# Reading a nanobody's grip on an MGMT family protein

The target is a bacterial MGMT family protein, related to enzymes that repair alkylated DNA. The binder is a nanobody, a single antibody domain that reaches its target mainly through three loops, CDR1, CDR2 and CDR3. Mutations are tried one after another, each on the best design so far, called the baseline. Structures and outcomes alike are computed, not measured, so every statement about binding here is a computational prediction.

Target: MSWDPVYKLVKQIPRGRVTTYGALAKALRLRGGARTAGRALAATPTGRGIPWHRVVGDRGKLLIPEPYASLQRKLLESEGVKIVEFRVDFAKHGWTPKGAAKKAKRNVGGKKKKTR

Starting nanobody: QVQLQESGGGLVQAGGSLRVSCAASGRNFSDYDMAWFRQAPGKEREFLAAMFWGDIETYGDSVRGRFTISRDYAKNSVDLQLDGLRPEDTAVYYCAAFNRPRLFYLDDRPAYWGQGTQVTVSS

Backbone model:
């Protein structure tokens, strides 16, 4: 079996937005959590347009080692994502796939989300 | 298995320039993502520059605008032009080749490293 469900979900991340390995794992109910999502992205096939660079660690941290951290930074910056000390501002650029949200927040002047 | 040999290091005065080269043998450098690092005594290894597919170049913050990475396809080498050198640039400069794709912090495939070339910048 392939990692195709992970790649399908990663392809849904909009340009200029990021999600986390944990959020992907939660949305897909991956056994092994964020680490399993990381393995799927390590196996990303070339030439399929999979935007692996839009996946970051908790709190927006770029987790992959150099030289690939600098590549990820360059690709994200080309999409208008600001990166400071190898960390994306998740409040500004974060994106959460359906099924990754735990509970809807109280809506105060905004939206309320349940499970997705 | 790719083998990497750096050359071009030496002693230079502050403000000067050097060109360091990384010759690849055993495999074509185009099969890898190529990078330069350096390490000064007592410091951690520091990323300097990399060359990826499609001639994408990246640079570490400390050397952006001063160092330039380039390829020489005829020599099967990846070079780093070092301009505006300062004493704090004194280090052993290492070339490395990385298997593609290396996209995750969990990817444990080994990189291939050269032996390094010493660059010393005097005041």
């Amino acid at each position: 079996m392939s990692w195709d469900p992970v790649y399908k979900l990663v392809k849904q991340i909009p340009r200029g937005r990021v999600t986390t390995y944990g959020a992907l794992a939660k949305a897909l109910r991956l056994r092994g959590g964020a680490r399993t999502a990381g393995r799927a992205l390590a196996a990303t096939p070339t030439g399929r347009g999979i935007p692996w660079h839009r996946v970051v660690g908790d709190r927006g941290k770029l987790l992959i080692p150099e030289p690939y951290a600098s590549l990820q930074r360059k690709l994200l910056e080309s999409e208008g994502v600001k990166i400071v000390e190898f960390r994306v501002d998740f409040a500004k650029h974060g994106w959460t796939p359906k099924g990754a949200a735990k509970k809807a927040k109280r809506n105060v002047g905004g939206k309320k989300k349940k499970t997705r | 298995q790719v083998q990497l040999q750096e050359s071009g290091g030496g002693l230079v005065q502050a403000g000067g320039s050097l060109r360091v080269s990384c010759a690849a043998s055993g495999r074509n450098f185009s099969d890898y993502d190529m990078a330069w690092f350096r390490q000064a005594p007592g410091k951690e290894r520091e990323f300097l520059a990399a060359m990826f597919w499609g001639d994408i170049e990246t640079y570490g913050d400390s050397v952006r605008g001063r160092f330039t990475i380039s390829r020489d396809y005829a020599k099967n080498s990846v070079d780093l032009q070092l301009d505006g050198l300062r004493p704090e640039d004194t280090a052993v400069y290492y070339c490395a080749a990385f298997n593609r794709p290396r996209l995750f912090y969990l990817d444990d495939r080994p990189a291939y490293w050269g032996q390094g070339t010493q660059v010393t910048v005097s005041s």

Residues are numbered sequentially along each chain shown.

## The surface under the binder

The nanobody covers a mixed surface. One part is a helical stretch of the target from P67 to K74, where Y68 and L71 offer greasy contact, S70 offers a polar group, and R73 and K74 bring positive charge. The other part is formed by target residues Y21, R35, G38, L41 and A42, with loop residues T44, W52 and L63 nearby.

In the starting design, CDR2 and the neighboring framework lie over the helical stretch: F52 rests against P67, Y68 and L71, T58 hydrogen-bonds to S70, and D61 forms a salt bridge with R73. D33 in CDR1 hydrogen-bonds to Y68. CDR3 adds F98 over P67 and Y68, then runs on through L103, F104, Y105 and L106 to the second part.

## The far reach of CDR3

The first candidate carries F104→W. F104 sits in CDR3, its ring against the target's L41 and A42. The larger tryptophan is predicted to leave affinity about the same, so the baseline stays. W104 keeps both contacts and adds W52, I64, P65 and Y68, but the binder's R102 loses Y68 and Y105 loses Y21. The gains and losses probably offset each other.

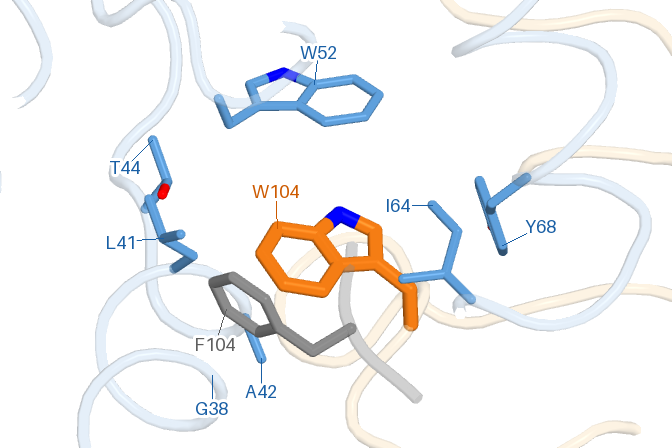
F104→W in close-up, with the old side chain in gray, the new one in orange, and target residues including L41, A42, W52 and Y68 in blue. Here and below, any dashes link polar atoms that lie close in one sampled model; some don't hold up in repeat predictions, and the text doesn't count them.

The next candidate tests F104→Y at the same place, which keeps the ring that lies on L41 and A42 but adds a polar hydroxyl. It comes out level with the baseline in the prediction, and F104 is kept. Y104 only grazes A42 and I64, while the binder's L103 picks up contact with A42. That neighboring contact may compensate for the weaker one at 104.

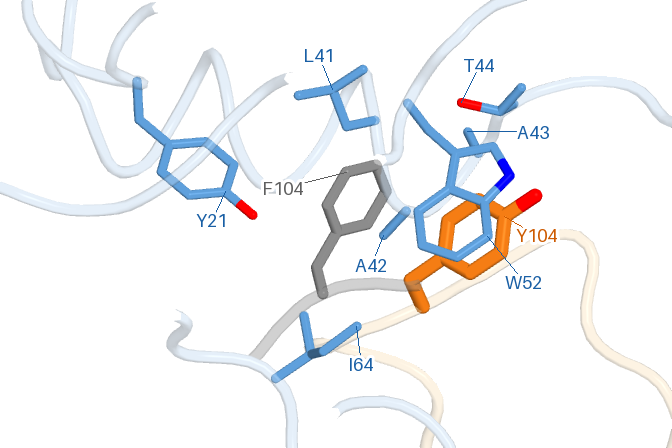
F104→Y in close-up, near target residues L41, A42, W52 and I64.

One position earlier, L103 nestles against the target's T44 and W52, and the mutation is L103→F. By the score, this candidate is neither superior nor inferior in any meaningful way, and the baseline is unchanged. F103 now leans on A43 instead, and contacts from R102 to Y68 and from Y105 to Y21 and L63 disappear. The contacts alone don't explain why so many losses carry no visible penalty.

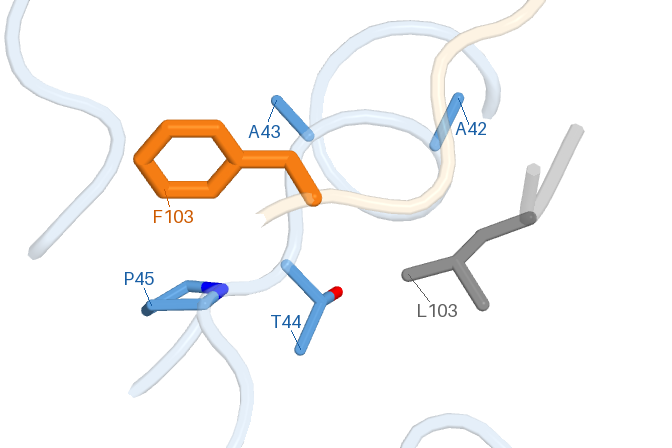
L103→F in close-up, the old binder laid onto the new pose, with target residues A42, A43, T44 and P45.

## CDR2 over the helical stretch

In CDR2, F52 lies across the target's P67, Y68 and L71. The mutation F52→R swaps its aromatic ring for a long, positively charged side chain. The candidate falls far behind in the prediction and is dropped. The model no longer settles on a trustworthy binding arrangement, so no new contacts can be read. A likely reason is that a charged group is a poor replacement for a greasy one on this apolar patch.

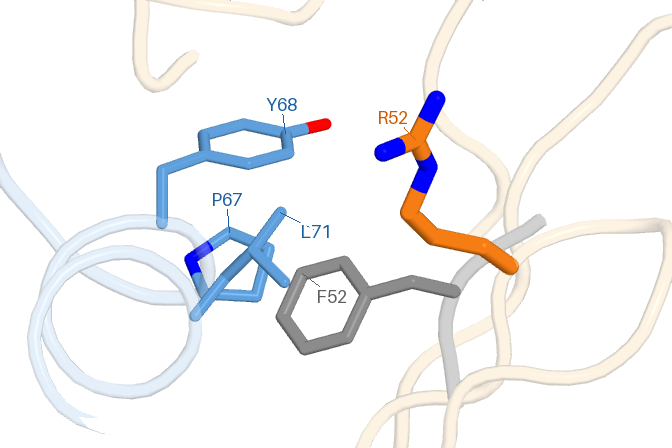
F52→R in close-up, with target residues P67, Y68 and L71.

T58, at the other end of CDR2, is a small residue that hydrogen-bonds to the target's S70 and also touches K74. Here the mutation is T58→H. Predicted affinity is much lower, and T58 stays. Again the modelled arrangement is too uncertain to interpret. Histidine is polar too, so its greater size may be what this spot cannot take.

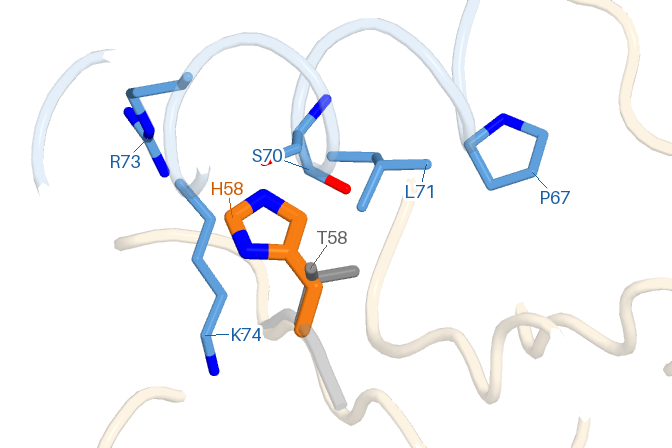
T58→H in close-up, the variant laid onto the earlier design's pose, with target residues S70, L71, R73 and K74.

Between these two lies D55, which makes no steady contact with the target. The mutation D55→G removes its side chain altogether. This candidate is predicted to stabilize the complex, and it becomes the new baseline, so D55→G is carried forward. G55 makes no steady contact either. Around it, the binder's I56 gains L71, while W53 loses L71 and Y105 loses Y21. These small exchanges don't account for the gain; glycine's extra flexibility may let the loop settle better, but that is a guess.

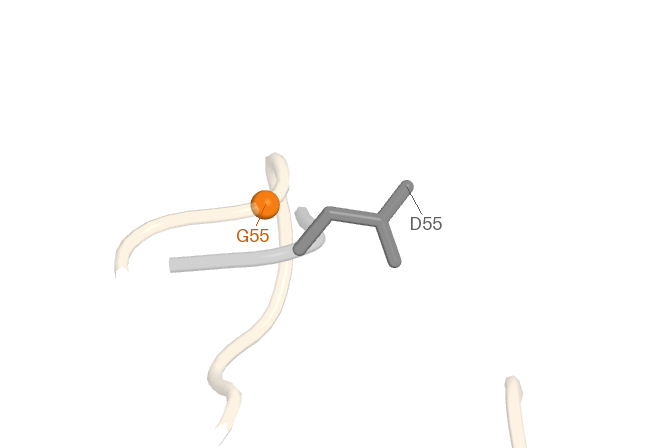
D55→G in close-up, with no target residue close enough to be drawn.

On this new baseline, F52 still covers P67, Y68 and L71, and the next mutation, F52→W, offers a larger aromatic ring. The mutation is expected to reduce affinity strongly, and the baseline holds. W52 of the binder touches the same three target residues, yet the whole pose shifts: D33 loses Y68, including its hydrogen bond, and A35 loses P67. The added bulk probably pushes the binder out of its earlier seat.

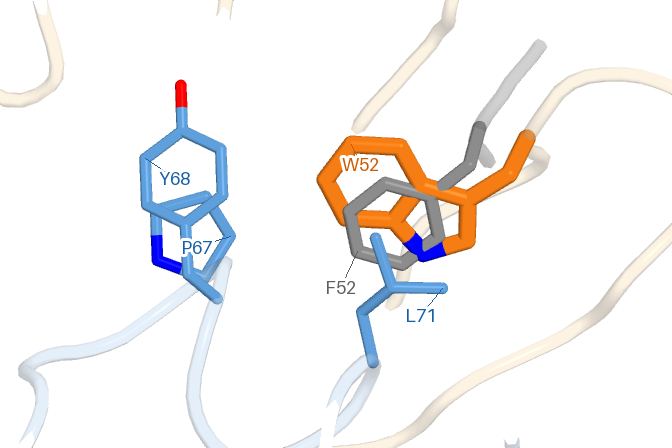
F52→W in close-up, with target residues P67, Y68 and L71.

## Around P67 and Y68

F98 in CDR3 shares this ground, its ring against the target's P67 and Y68. The mutation F98→V replaces the ring with a small, branched greasy side chain. The candidate is inferior by the score, and F98 remains. V98 still meets both residues, so the list of contacts hides the difference. A smaller side chain without a ring probably covers them less fully.

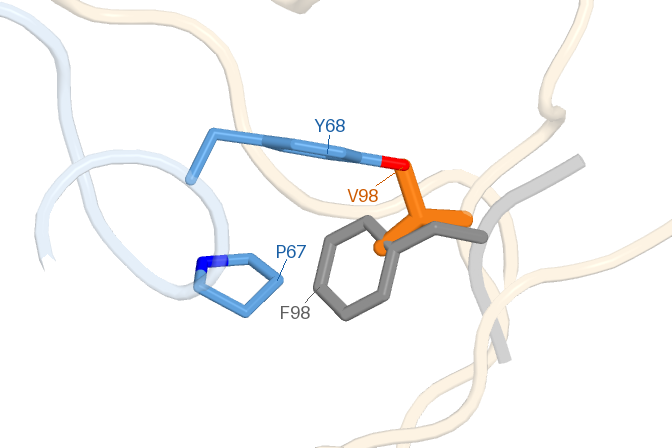
F98→V in close-up, with target residues P67 and Y68.

The mutation F52→M returns to CDR2 and asks whether a flexible, greasy chain can do the work of the ring over P67, Y68 and L71. It is predicted to destabilize the complex by a large margin, so F52 stays. M52 keeps Y68 and L71 but loses P67, and the neighboring T58 loses its hydrogen bond to S70. New contacts from L106 to I64 and P65 don't make up for this. Methionine is greasy enough, which suggests that the flat aromatic ring itself matters here.

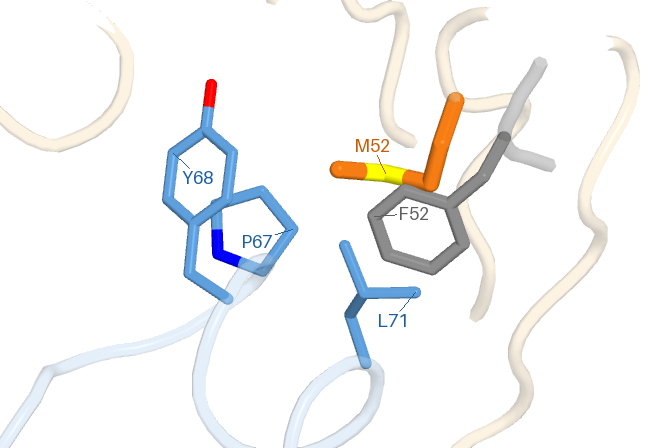
F52→M in close-up, with target residues P67, Y68 and L71.

In the current baseline, L103 rests against the target's W52. The mutation L103→Y brings in a larger, aromatic side chain with a hydroxyl. Predicted affinity is essentially unchanged, and L103 is retained. Y103 keeps W52 and adds Y68, but the extra contact seems to bring no net benefit.

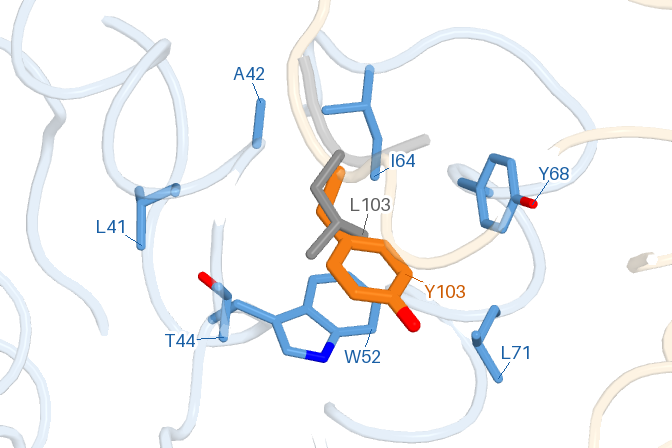
L103→Y in close-up, near target residues A42, T44, W52 and Y68.

In CDR1, D33 hydrogen-bonds to the target's Y68 and lies against it. The mutation D33→A strips away the acidic group. The candidate comes out behind in the prediction, and D33 is kept. A33 still touches Y68, but the hydrogen bond is gone and the pose shifts. W53 and the backbone of F98 find new contacts with Y68, apparently without making good the loss of the polar partner.

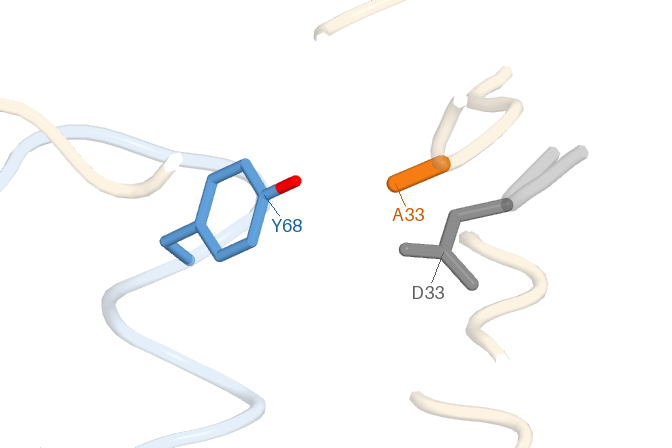
D33→A in close-up, with target residue Y68.

## The CDR3 bend and its CDR2 neighbors

P101 in CDR3 lies against the target's Y68. The mutation P101→S exchanges a rigid, greasy residue for a small polar one. The outcome is a tie by the score, and P101 stays. S101 leaves Y68 and only brushes A43 and P45, but new backbone-to-backbone hydrogen bonds link R100 to T46, and L103 to A42 and T44. These may balance the lost contact.

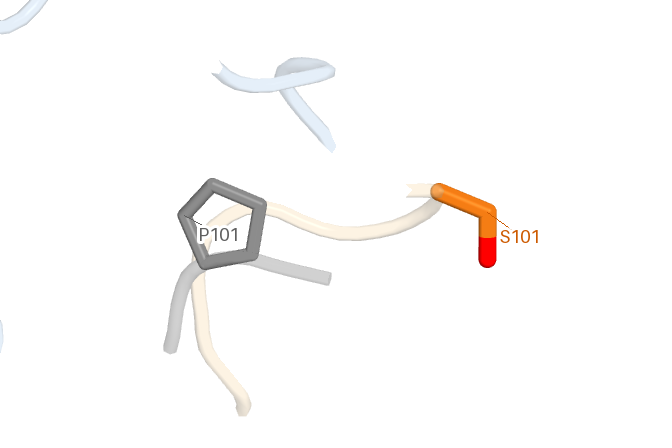
P101→S in close-up, the old binder laid onto the new pose, with no target residue close enough to be drawn.

The same proline, with the same contact to Y68, is then replaced by a long, greasy side chain: P101→M. This candidate, too, is predicted to bind about as well as the baseline, which is unchanged. M101 skims A43, T44, P45 and T46 without settling firmly on any, while L103 takes up contact with Y68. That substitute contact may explain the even result.

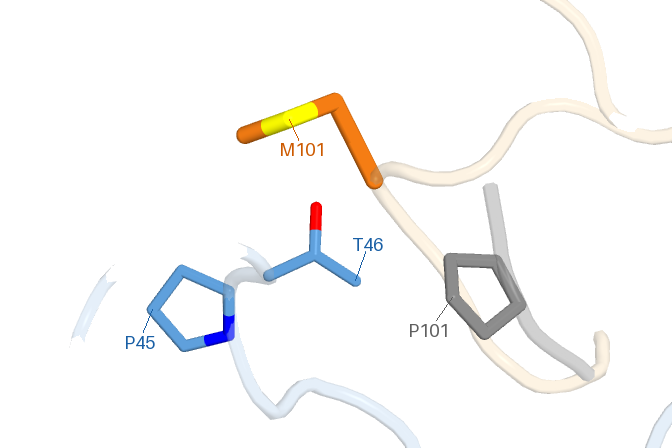
P101→M in close-up, the old binder laid onto the new pose, with target residues P45 and T46.

T58 still hydrogen-bonds to S70 and touches K74, and the mutation is now T58→K, longer and positively charged. It is expected to reduce affinity greatly, and the baseline stands. The model gives no reliable arrangement to inspect. Placing a positive charge near the target's K74 is a plausible cause, since like charges repel.

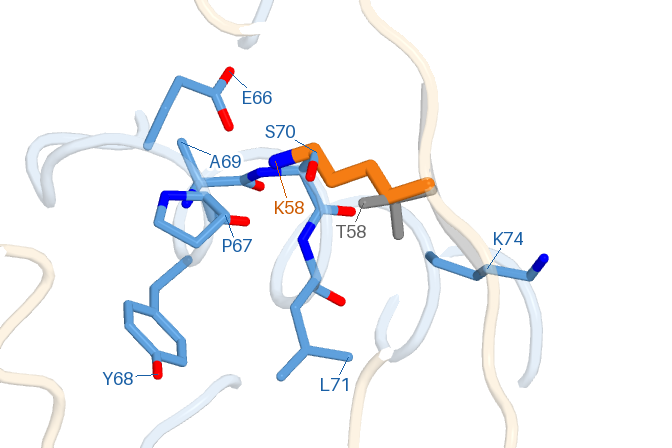
T58→K in close-up, the variant laid onto the earlier design's pose, with target residues including S70, L71 and K74.

F52→R now appears a second time, on a baseline that carries D55→G. F52 has the same three partners as before: P67, Y68 and L71. The candidate is again far inferior by the score, and F52 remains. As before, no dependable pose emerges. The change at 55 evidently doesn't make a charged side chain acceptable here.

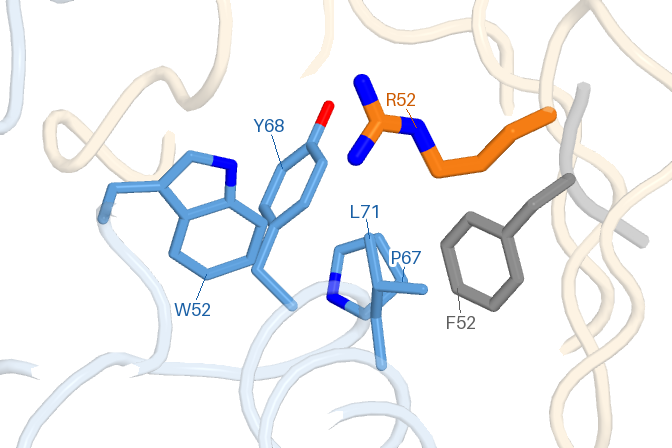
F52→R on the D55→G baseline in close-up, with target residues W52, P67, Y68 and L71.

F98, whose ring lies on P67 and Y68, next receives the mutation F98→Y, which keeps the ring and adds a hydroxyl. The candidate comes out ahead in the prediction and becomes the baseline, now carrying D55→G/F98→Y. Y98 touches the same two residues, so the contacts don't show where the gain comes from. The ring is preserved, and the polar hydroxyl may suit the edge of this surface.

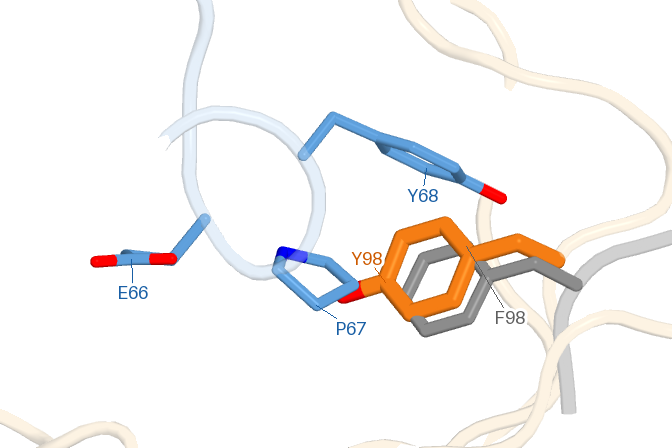
F98→Y in close-up, with target residues E66, P67 and Y68.

## T58 and position 98

With T58 still bonded to S70 and resting on K74, the mutation T58→V offers a side chain of nearly the same size but without the hydroxyl. Predicted affinity is lower, and T58 stays. V58 keeps S70 and K74 and adds L71, but loses the hydrogen bond. Farther away, the backbone of L103 loses its hydrogen bond to Y21. Because the size hardly changes, the missing polar group is a likely contributor.

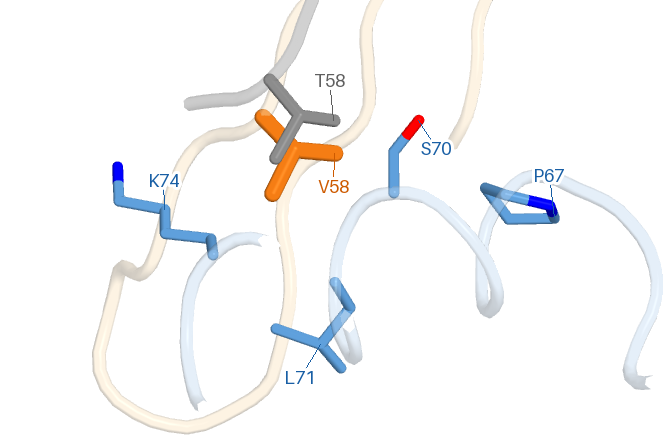
T58→V in close-up, with target residues P67, S70, L71 and K74.

T58→A goes further, removing the hydroxyl and shrinking the side chain that meets S70 and K74. It is predicted to destabilize the complex, and the baseline is kept. A58 touches only S70, the pose shifts, and contacts from A50 to P67 and from P101 to Y68 vanish. Losing both the polar group and the contact with K74 fits this result.

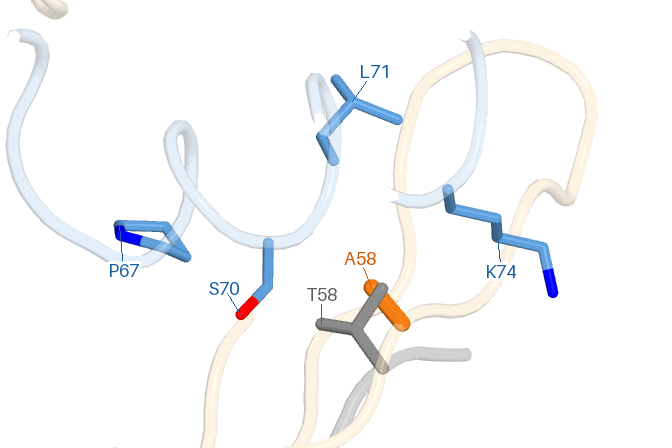
T58→A in close-up, with target residues P67, S70, L71 and K74.

At position 98, Y98 lies on P67 and Y68, and the mutation Y98→W supplies a bigger aromatic system. The candidate is inferior by the score, so Y98 remains. W98 holds the same two residues, but the pose shifts: A50 loses P67, and L103 loses both W52 and its backbone hydrogen bond to Y21. The larger ring probably fits less easily beside its neighbors.

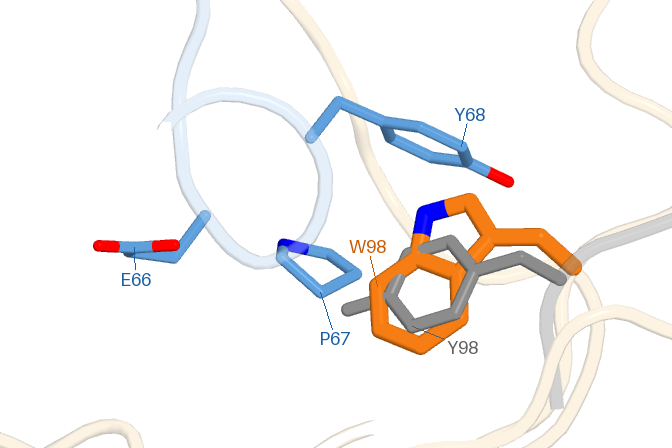
Y98→W in close-up, with target residues E66, P67 and Y68.

The overall best is therefore the starting nanobody with D55→G/F98→Y, superior to the start by the score.

Final nanobody: QVQLQESGGGLVQAGGSLRVSCAASGRNFSDYDMAWFRQAPGKEREFLAAMFWGGIETYGDSVRGRFTISRDYAKNSVDLQLDGLRPEDTAVYYCAAYNRPRLFYLDDRPAYWGQGTQVTVSS

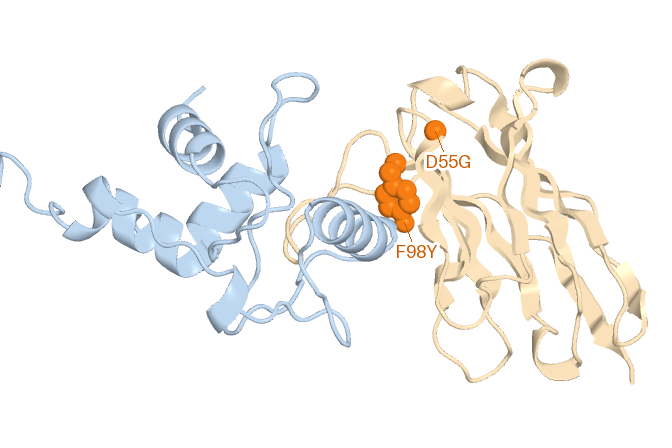
The whole final complex, target in pale blue and binder in pale orange, with the side chains that differ from the start, at positions 55 and 98, as orange spheres.

## What this target wants from a binder

The predictions favor a nanobody anchored on the target's P67, Y68, S70 and L71. Position 52 carries much of this, and it favors phenylalanine: arginine, tryptophan and methionine all cost heavily, so charge, extra bulk and loss of the ring are each best avoided. Position 98 also favors a ring of moderate size. Tyrosine is preferred over phenylalanine, while valine and tryptophan fall behind the residues they replace.

Position 58 favors a small side chain that can hydrogen-bond to S70. Valine and alanine lose that bond and some predicted affinity; the larger histidine and lysine fare much worse. At position 33, an acidic partner for Y68 is favored over alanine, though the accompanying pose shift blurs the cause. Glycine is favored at position 55, for reasons the contacts leave open.

Positions 101, 103 and 104 are more forgiving. Each accepts the two substitutions tried without a clear change, even when contacts are gained, which is a useful caution: on this surface, more contacts don't by themselves predict a better binder. What the predictions reward is a well-fitted ring at 52 and 98, a small polar group at 58, and a pose that stays in place.